Side-chain swaps in a minibinder against an ABM domain-containing protein

An arginine sits on a strand of the target, an ABM domain-containing protein, and offers a partner three things at once: a positive charge, a long hydrocarbon stem and backbone groups that can form hydrogen bonds. Beside it lies a helical surface that mixes aromatic and charged side chains. An 85-residue minibinder spans both parts of this site. All the structures and effects described here are computed predictions, assessed at the binding interface, and none is measured.

The target sequence is: MISFTVRMRFATEDRAEIRSILQNLGAASRQEPGCGNYVAHTVESDPDTVVIYEQYRDAEALEAHRSSPHFEQWATNGLYRKMRERSLETLQEIV

The starting binder is: NLSLEQKLKIASPVQPIYRFNKNNVKTMDEEDRKDLMEILISQLRKYYKKAAKKFEELFEKEDYEGIIEFAKEVAKEIGFEYYLQ

Predicted starting complex, target first:
Amino acid sequence: MISFTVRMRFATEDRAEIRSILQNLGAASRQEPGCGNYVAHTVESDPDTVVIYEQYRDAEALEAHRSSPHFEQWATNGLYRKMRERSLETLQEIV
Amino acid sequence: NLSLEQKLKIASPVQPIYRFNKNNVKTMDEEDRKDLMEILISQLRKYYKKAAKKFEELFEKEDYEGIIEFAKEVAKEIGFEYYLQ
């Protein structure tokens, strides 16, 4: 299992659009055979920040996600065009 | 000559390559930069292999100004230089 979070920050005026993008990206991503989890959150103390928890079976599953038409549509053409900051943190599963 | 659809598919990853390296190169963790650039270059490779290879070479050399200038060149080539804004 490959587990990570992606944290991104956006302009306040983009909140509704980012929410819609993440709803579509999340729905499509969870249908991928290699996706274990995909959960996007806003941060309550900073609603312009999102955190996405992602989990994939292996490296090939993660590559399939990143090369998918829905990733190009919603991540590359959506989130990445609007993000002001991005960071990724890899995780080790405890449970 | 490239169709409008093909130009849009090239412009799609080139825009965030440009904007990210212009605005974020000094504030982002090196591993995060590498992860993001691998995603964008891999997507570009589907539609413009020669450009993707040059971005990869520039990134490996840590030539971030070169990446910015080459993104402008690619955008100009496909008629999308305004898109980088």
């Amino acid at each position: 299992m490959i587990s990570f979070t992606v944290r991104m920050r956006f302009a306040t005026e983009d909140r509704a659009e980012i929410r819609s993008i993440l709803q579509n990206l999340g729905a499509a991503s969870r249908q991928e055979p290699g996706c274990g989890n995909y959960v996007a959150h806003t941060v309550e103390s900073d609603p312009d920040t999102v955190v996405i928890y992602e989990q994939y079976r292996d490296a090939e599953a993660l590559e399939a996600h990143r090369s998918s038409p829905h990733f190009e549509q919603w991540a590359t053409n959506g989130l990445y065009r609007k993000m002001r900051e991005r960071s990724l943190e890899t995780l080790q599963e405890i449970v | 000559n490239l169709s409008l659809e093909q130009k849009l598919k090239i412009a799609s990853p080139v825009q965030p390559i440009y904007r990210f390296n212009k605005n974020n190169v000094k504030t982002m963790d090196e591993e995060d930069r590498k992860d993001l650039m691998e995603i964008l270059i891999s997507q570009l490779r589907k539609y413009y292999k020669k450009a993707a290879k040059k971005f990869e070479e520039l990134f490996e050399k840590e030539d971030y100004e070169g990446i910015i200038e080459f993104a402008k060149e690619v955008a100009k080539e496909i008629g999308f230089e305004y898109y980088l804004q």

That arginine is the target's Arg86, and at the start both it and Arg66 form salt bridges with Asp35 on the binder's second helix. The binder's Pro16, Leu36 and Leu40 gather around target Tyr80, while binder Arg19, on the first helix, hydrogen-bonds to the target's backbone. Each variant is made from and compared with the current lead, the best design so far.

With Asp32Ser, on the second helix, the binder is expected to bind more tightly. The aspartate lies against target Ser87 and Leu88 and hydrogen-bonds to the Leu88 backbone. Serine still touches Ser87 but directs its hydrogen bonds to Arg86, including that residue's backbone. A smaller polar side chain probably fits closer to the strand. Although binder Lys46 and Tyr47 lose their links to target Glu72, this variant becomes the current lead.

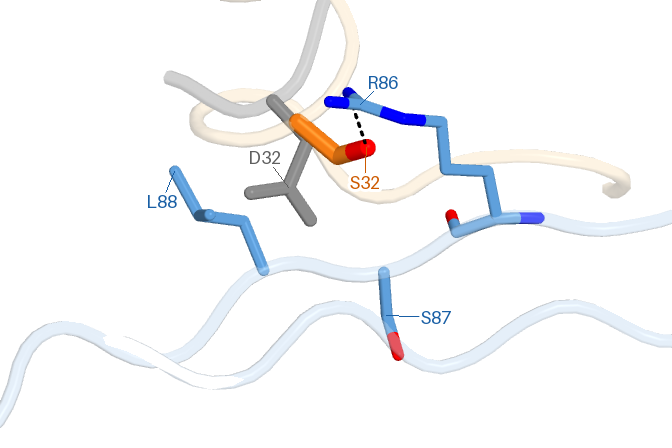
Asp32Ser is shown beside target Arg86, Ser87 and Leu88, with the old side chain gray, the new one orange and the target's residues blue. Only one of the repeated predictions is pictured each time, with dashes for its possible hydrogen bonds; the text follows the consensus of the predictions, so the two can differ.

Carrying Ser32Tyr, the binder is predicted to attach much less firmly. It has no reliable placement on the target, so no new contacts can be described. The likely reason is that a bulky ring cannot fit where serine nestles against target Arg86 and Ser87. Serine stays.

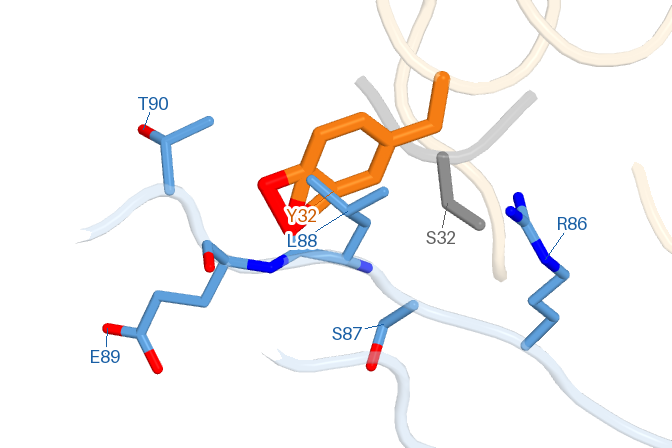
Ser32Tyr is shown with the target stretch from Arg86 to Thr90.

Swapping in Tyr47Arg, farther along the second helix, is modelled to give a stronger binder. The tyrosine has no steady target contact in the current lead, whereas arginine, long and positively charged, forms a salt bridge with target Glu72. Binder Ser12 also gains a hydrogen bond to Glu72, while Arg19 loses its bond to the backbone of target Tyr80. The swap is carried forward.

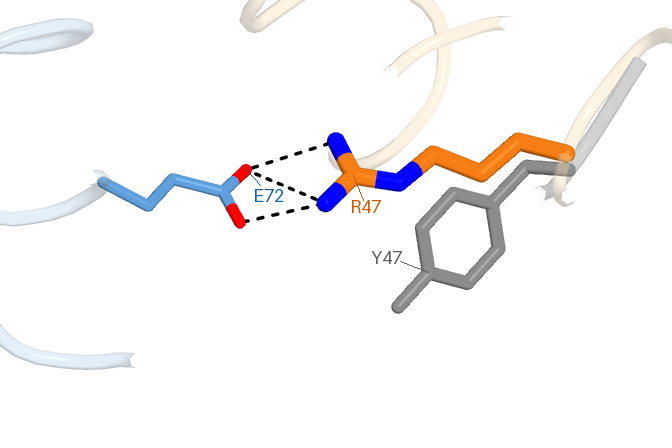
Tyr47Arg is shown with target Glu72.

Swap in Glu31Ile and Asp35Glu, both on the second helix, and predicted binding ends up far weaker. In the current lead, Glu31 touches target Leu88 and hydrogen-bonds to Thr90, and Asp35 bridges target Arg66 and Arg86. The variant cannot be placed with confidence. Isoleucine has no side-chain group for hydrogen bonding, and glutamate extends the charge farther out, but the two effects cannot be separated here. Neither swap is kept.

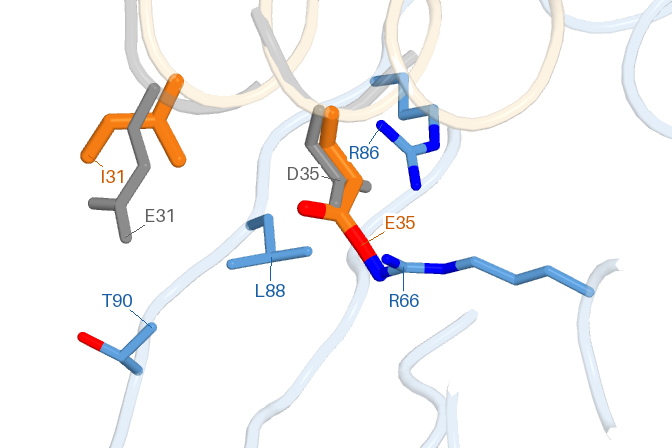
Asp35Glu and Glu31Ile are shown with target Arg66, Arg86, Leu88 and Thr90.

With Lys9Met, Asp29Glu and Arg47Ala, the binder is expected to bind much less tightly. Binder Lys9, on the first helix, and Arg47 both form salt bridges with target Glu72, while Asp29, in the loop between the first two helices, only grazes the strand. No dependable bound structure emerges. Removing both positive partners of Glu72 is a plausible cause, though the loop swap may contribute. The current lead stands.

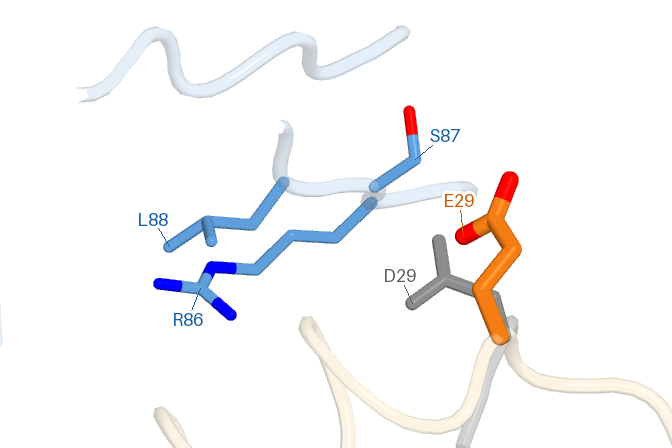
Asp29Glu is shown with target Arg86, Ser87 and Leu88.

Carrying Pro16Ser and Leu36Tyr, the binder is predicted to attach far less firmly. Pro16, on the first helix, rests on target Tyr80, and Leu36, on the second, fits among target Tyr80, Met83 and Arg86. The variant's position on the target is uncertain. Serine offers less nonpolar surface and tyrosine needs more room, so either could spoil this patch. Both swaps are dropped.

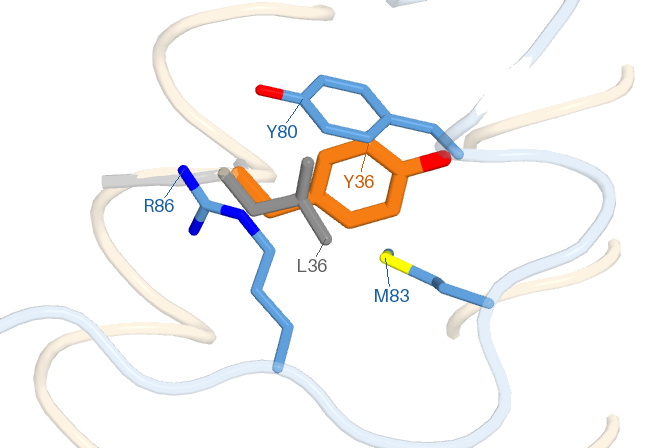
Leu36Tyr is shown with target Tyr80, Met83 and Arg86.

Swapping in Arg19Lys leaves a much weaker binder in the prediction. Arg19 hydrogen-bonds to the backbone of target Arg81, Lys82 and Met83, and with lysine no trustworthy arrangement is found. Both side chains are positive, so geometry probably matters: arginine's flat guanidinium group can reach several backbone oxygens in a way that lysine's single amine cannot easily copy. Arginine stays.

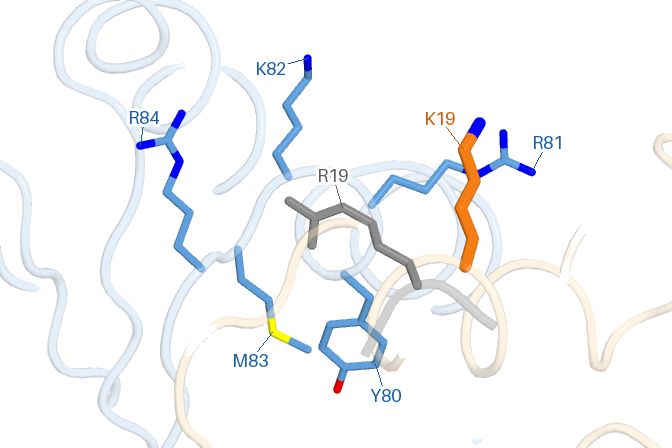
Arg19Lys is shown with the target stretch from Tyr80 to Arg84.

Swap in Gln15Asn, on the first helix, and the modelled binder ends up far weaker. Glutamine lies against target Arg81, and asparagine offers the same amide on a side chain one carbon shorter. The variant has no reliable placement, a larger effect than this contact readily explains. The current lead is unchanged.

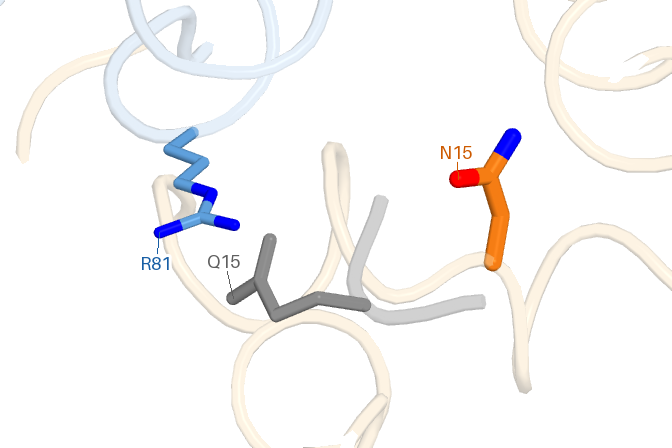
Gln15Asn is shown with target Arg81, the variant laid onto the earlier design's pose.

With Asn21Ala and Thr27Asn, the binder is expected to bind more tightly. Position 21, on the first helix, makes no steady target contact before or after. Nor does Thr27 in the loop, but Asn27 hydrogen-bonds to the backbone of target Arg84, lies against Glu85 and pairs its own backbone with that of Arg86. Binder Asn24 also gains a bond to the backbone of target Met83. The new grip on the strand is a plausible explanation, although neither swap is tested alone. Both enter the current lead.

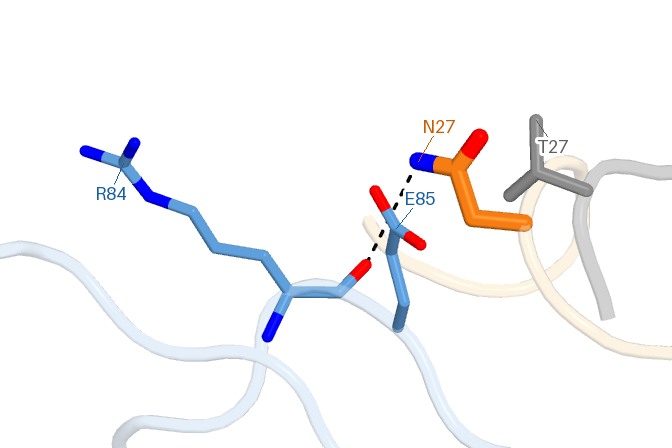
Thr27Asn is shown with target Arg84 and Glu85.

Carrying Gln15Asn, now on this newer lead, the binder is predicted to attach with about equal firmness. Asparagine keeps the contact with target Arg81 and adds a hydrogen bond to it, while binder Arg19 loses its hold on target Lys82. The same swap was very costly earlier, so its effect depends on the rest of the binder; perhaps the better-anchored loop now steadies the complex. The current lead keeps Gln15.

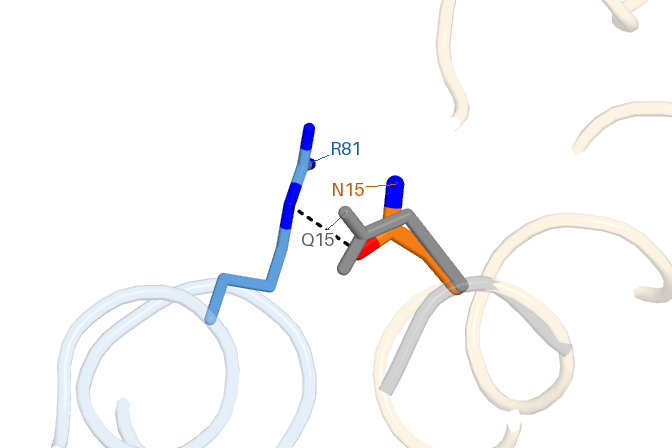
Gln15Asn is shown with target Arg81.

Swapping in Gln15Met, Ser32Glu and Arg47Glu is computed to give a far weaker binder. The whole binder sits differently. Met15 only brushes target Arg66, Glu32 pairs with target Arg81 in place of serine's bonds to Arg86, and Glu47 has no steady contact. In the old arrangement Glu47 would face the like charge of target Glu72 and Glu32 might crowd the strand, either of which could prompt the shift. None of these swaps is kept.

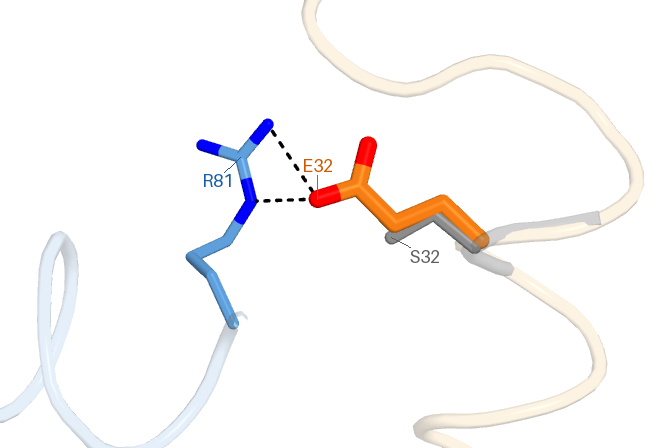
Ser32Glu is shown with target Arg81, the old binder laid onto the new pose.

Swap in Asn24Thr, Asp35Glu and Tyr83Asp, and predicted binding ends up stronger. On the first helix, Thr24 trades a hydrogen bond to the target backbone for packing against Met83 and Arg84. Glu35 keeps the salt bridges to target Arg66 and Arg86, and its longer chain now also lies along Arg66. Binder position 83, on the fifth helix, has no steady contact in either form. Elsewhere, binder Gln15 gains a hydrogen bond to target Arg81, and Ser32 loses one to the Arg86 backbone. The credit cannot be divided, and all three swaps join the current lead. Since Glu35 is accommodated here, suspicion for the earlier paired loss shifts toward Glu31Ile, though the surrounding binder has changed too.

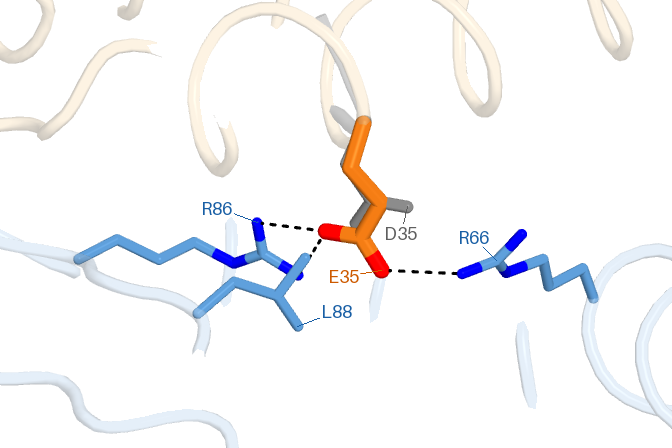
Asp35Glu is shown with target Arg66, Arg86 and Leu88.

With Glu35Trp and Leu40Ala, both on the second helix, the binder is expected to bind far less tightly. Tryptophan touches target Arg66 but cannot form either salt bridge, and alanine no longer reaches target Tyr80. The first helix's contacts also rearrange: binder Phe20 meets Tyr80 as Pro16 leaves it, and Gln15 and Arg19 lose hydrogen bonds to target Arg81. Lost charge pairing and lost packing may both contribute. The current lead stands.

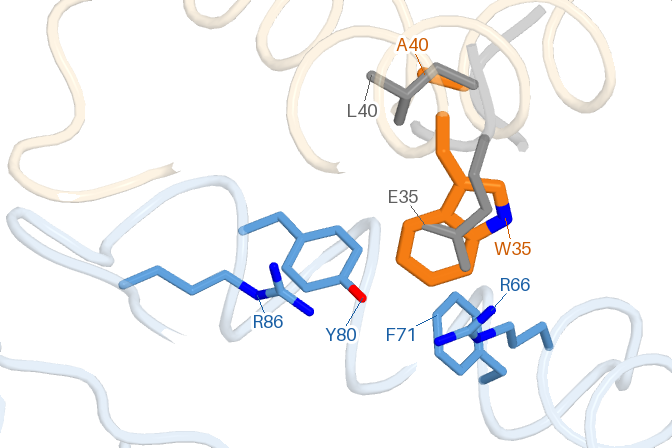
Glu35Trp and Leu40Ala are shown with target Arg66, Phe71, Tyr80 and Arg86, the old binder laid onto the new pose.

Carrying Arg19Lys, Asn27Thr and Ser32Asn, the binder is predicted to attach much less firmly. Lys19 still lies against target Arg81 and Lys82 but makes none of arginine's backbone hydrogen bonds, and Thr27 only skims target Arg84 and Glu85. Asn32 retains hydrogen bonds to target Arg86, yet binder Met28, Asp29 and Glu31 lose packing along the strand. The result agrees with the earlier lysine variant, though any of the three swaps may share the blame. All are dropped.

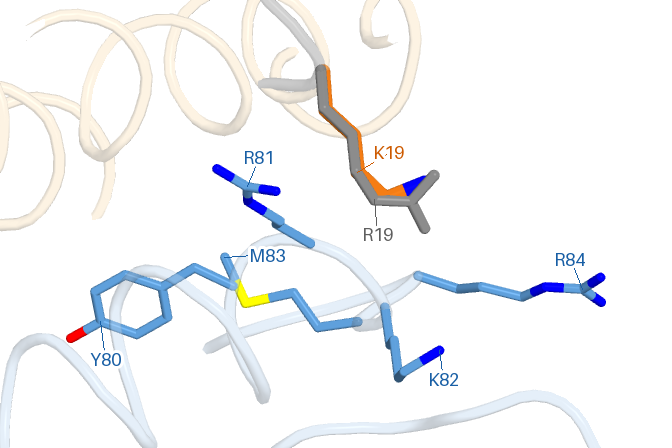
Arg19Lys is shown with target Tyr80, Arg81, Lys82, Met83 and Arg84.

Swapping in Gln15Ile, Arg19Asp and Thr24Tyr, all on the first helix, is modelled to leave a weaker binder. Ile15 touches target Arg81 without glutamine's hydrogen bond, and Tyr24 keeps the packing against target Met83 and Arg84. The short, negative Asp19 hardly reaches Arg81 and cannot donate arginine's hydrogen bonds to the backbone. That is the largest change in contacts, although its cost is not isolated. The current lead is unchanged.

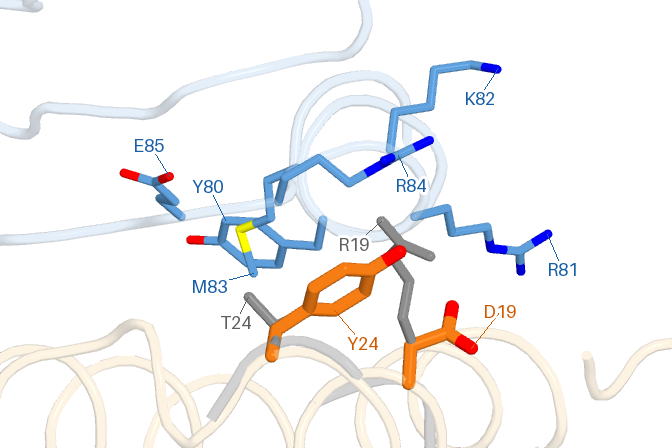
Arg19Asp and Thr24Tyr are shown with the target stretch from Tyr80 to Glu85.

Swap in Asn27Tyr and the binder is predicted to end up binding much like the current lead. Tyrosine gives up the hydrogen bond to the backbone of target Arg84 but preserves the contact with Glu85 and the backbone pairing with Arg86. These shared contacts, which threonine does not establish, may matter more than the amide itself. Asn27 stays.

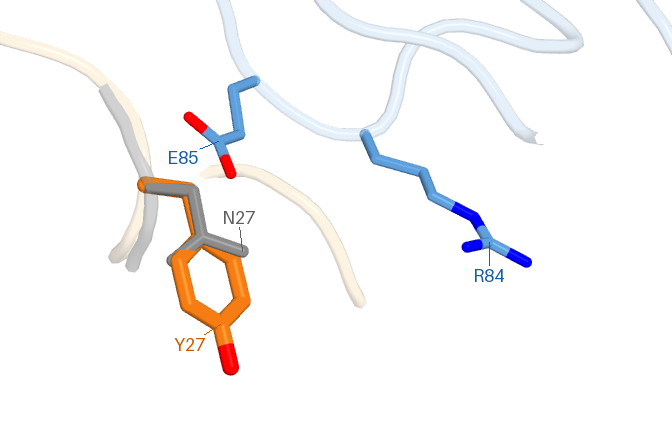
Asn27Tyr is shown with target Arg84 and Glu85.

With Asp29Thr and Leu36Ile, the binder is expected to bind less tightly. Thr29 still touches target Ser87 and adds a backbone pairing with Arg86, while Ile36 keeps target Tyr80 and Met83 and also meets Arg86. The backbone of binder Ser32, however, loses its hydrogen bond to Arg86. The contacts do not clearly explain the result, and neither swap is kept.

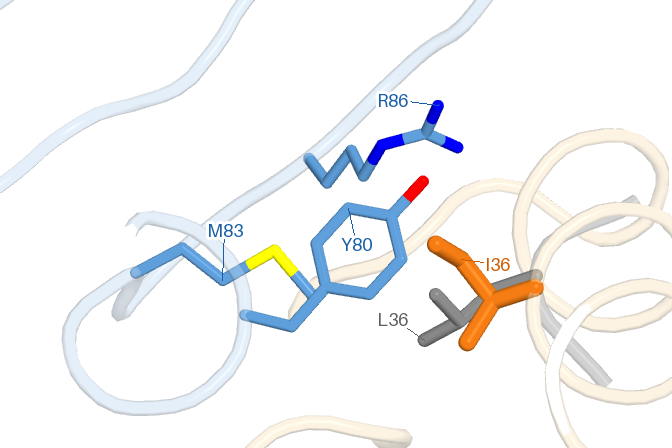
Leu36Ile is shown with target Tyr80, Met83 and Arg86.

Carrying Glu35Tyr, the binder is predicted to attach less firmly. Tyrosine lies against target Phe4, Arg66 and Leu88 and hydrogen-bonds to Arg66, and binder Glu38 picks up a salt bridge to that arginine. These gains apparently do not replace a negative charge that serves both Arg66 and Arg86. Glu35 stays.

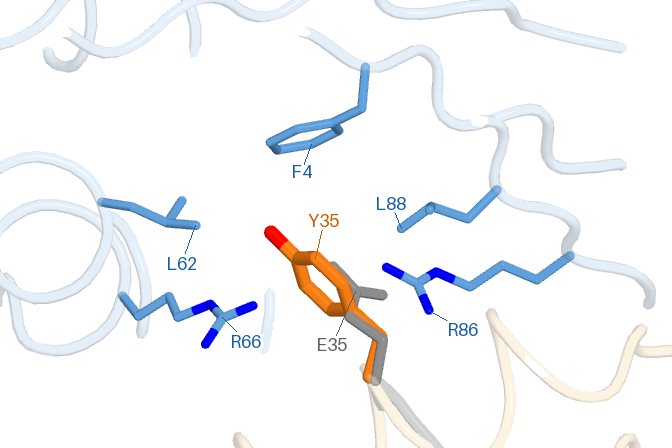
Glu35Tyr is shown with target Phe4, Leu62, Arg66, Arg86 and Leu88.

The best design overall carries Asn21Ala, Asn24Thr, Thr27Asn, Asp32Ser, Asp35Glu, Tyr47Arg and Tyr83Asp. It is predicted to bind far better than the start, and its interface is modelled with confidence.

Its sequence is: NLSLEQKLKIASPVQPIYRFAKNTVKNMDEESRKELMEILISQLRKRYKKAAKKFEELFEKEDYEGIIEFAKEVAKEIGFEYDLQ

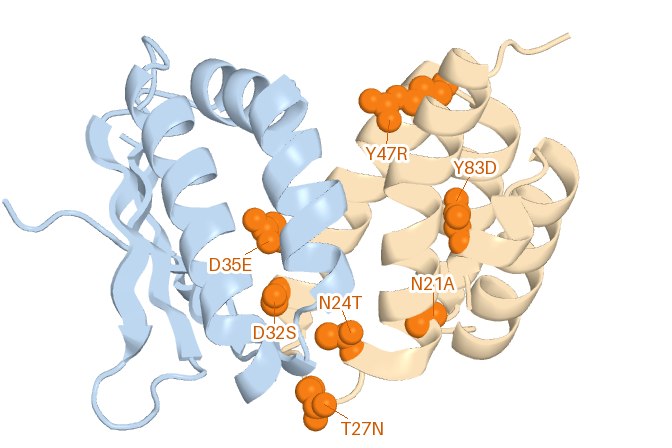
The whole final complex is shown with the target pale blue, the binder pale orange and the side chains that differ from the start as orange spheres.

Against this target, the predictions favor a binder that hydrogen-bonds to the exposed backbone from Arg81 to Arg86 and complements the charges nearby. Single swaps give the clearest support for four binder positions: arginine at 19 for the target backbone, a small polar serine at 32 beside the strand, an acidic side chain at 35 between target Arg66 and Arg86, and arginine at 47 opposite target Glu72. At binder position 27, asparagine and tyrosine serve about equally, and both let the loop pair with the strand.

Grouped swaps suggest, less firmly, keeping the binder's nonpolar Pro16, Leu36 and Leu40 around target Tyr80, its Lys9 near Glu72 and its Glu31 near Thr90. Glutamine is the safer choice at binder position 15. The predictions disfavor bulk at 32, an aromatic ring in place of the acid at 35, loss of the positive charges facing target Glu72, and replacement of binder Arg19, even by lysine.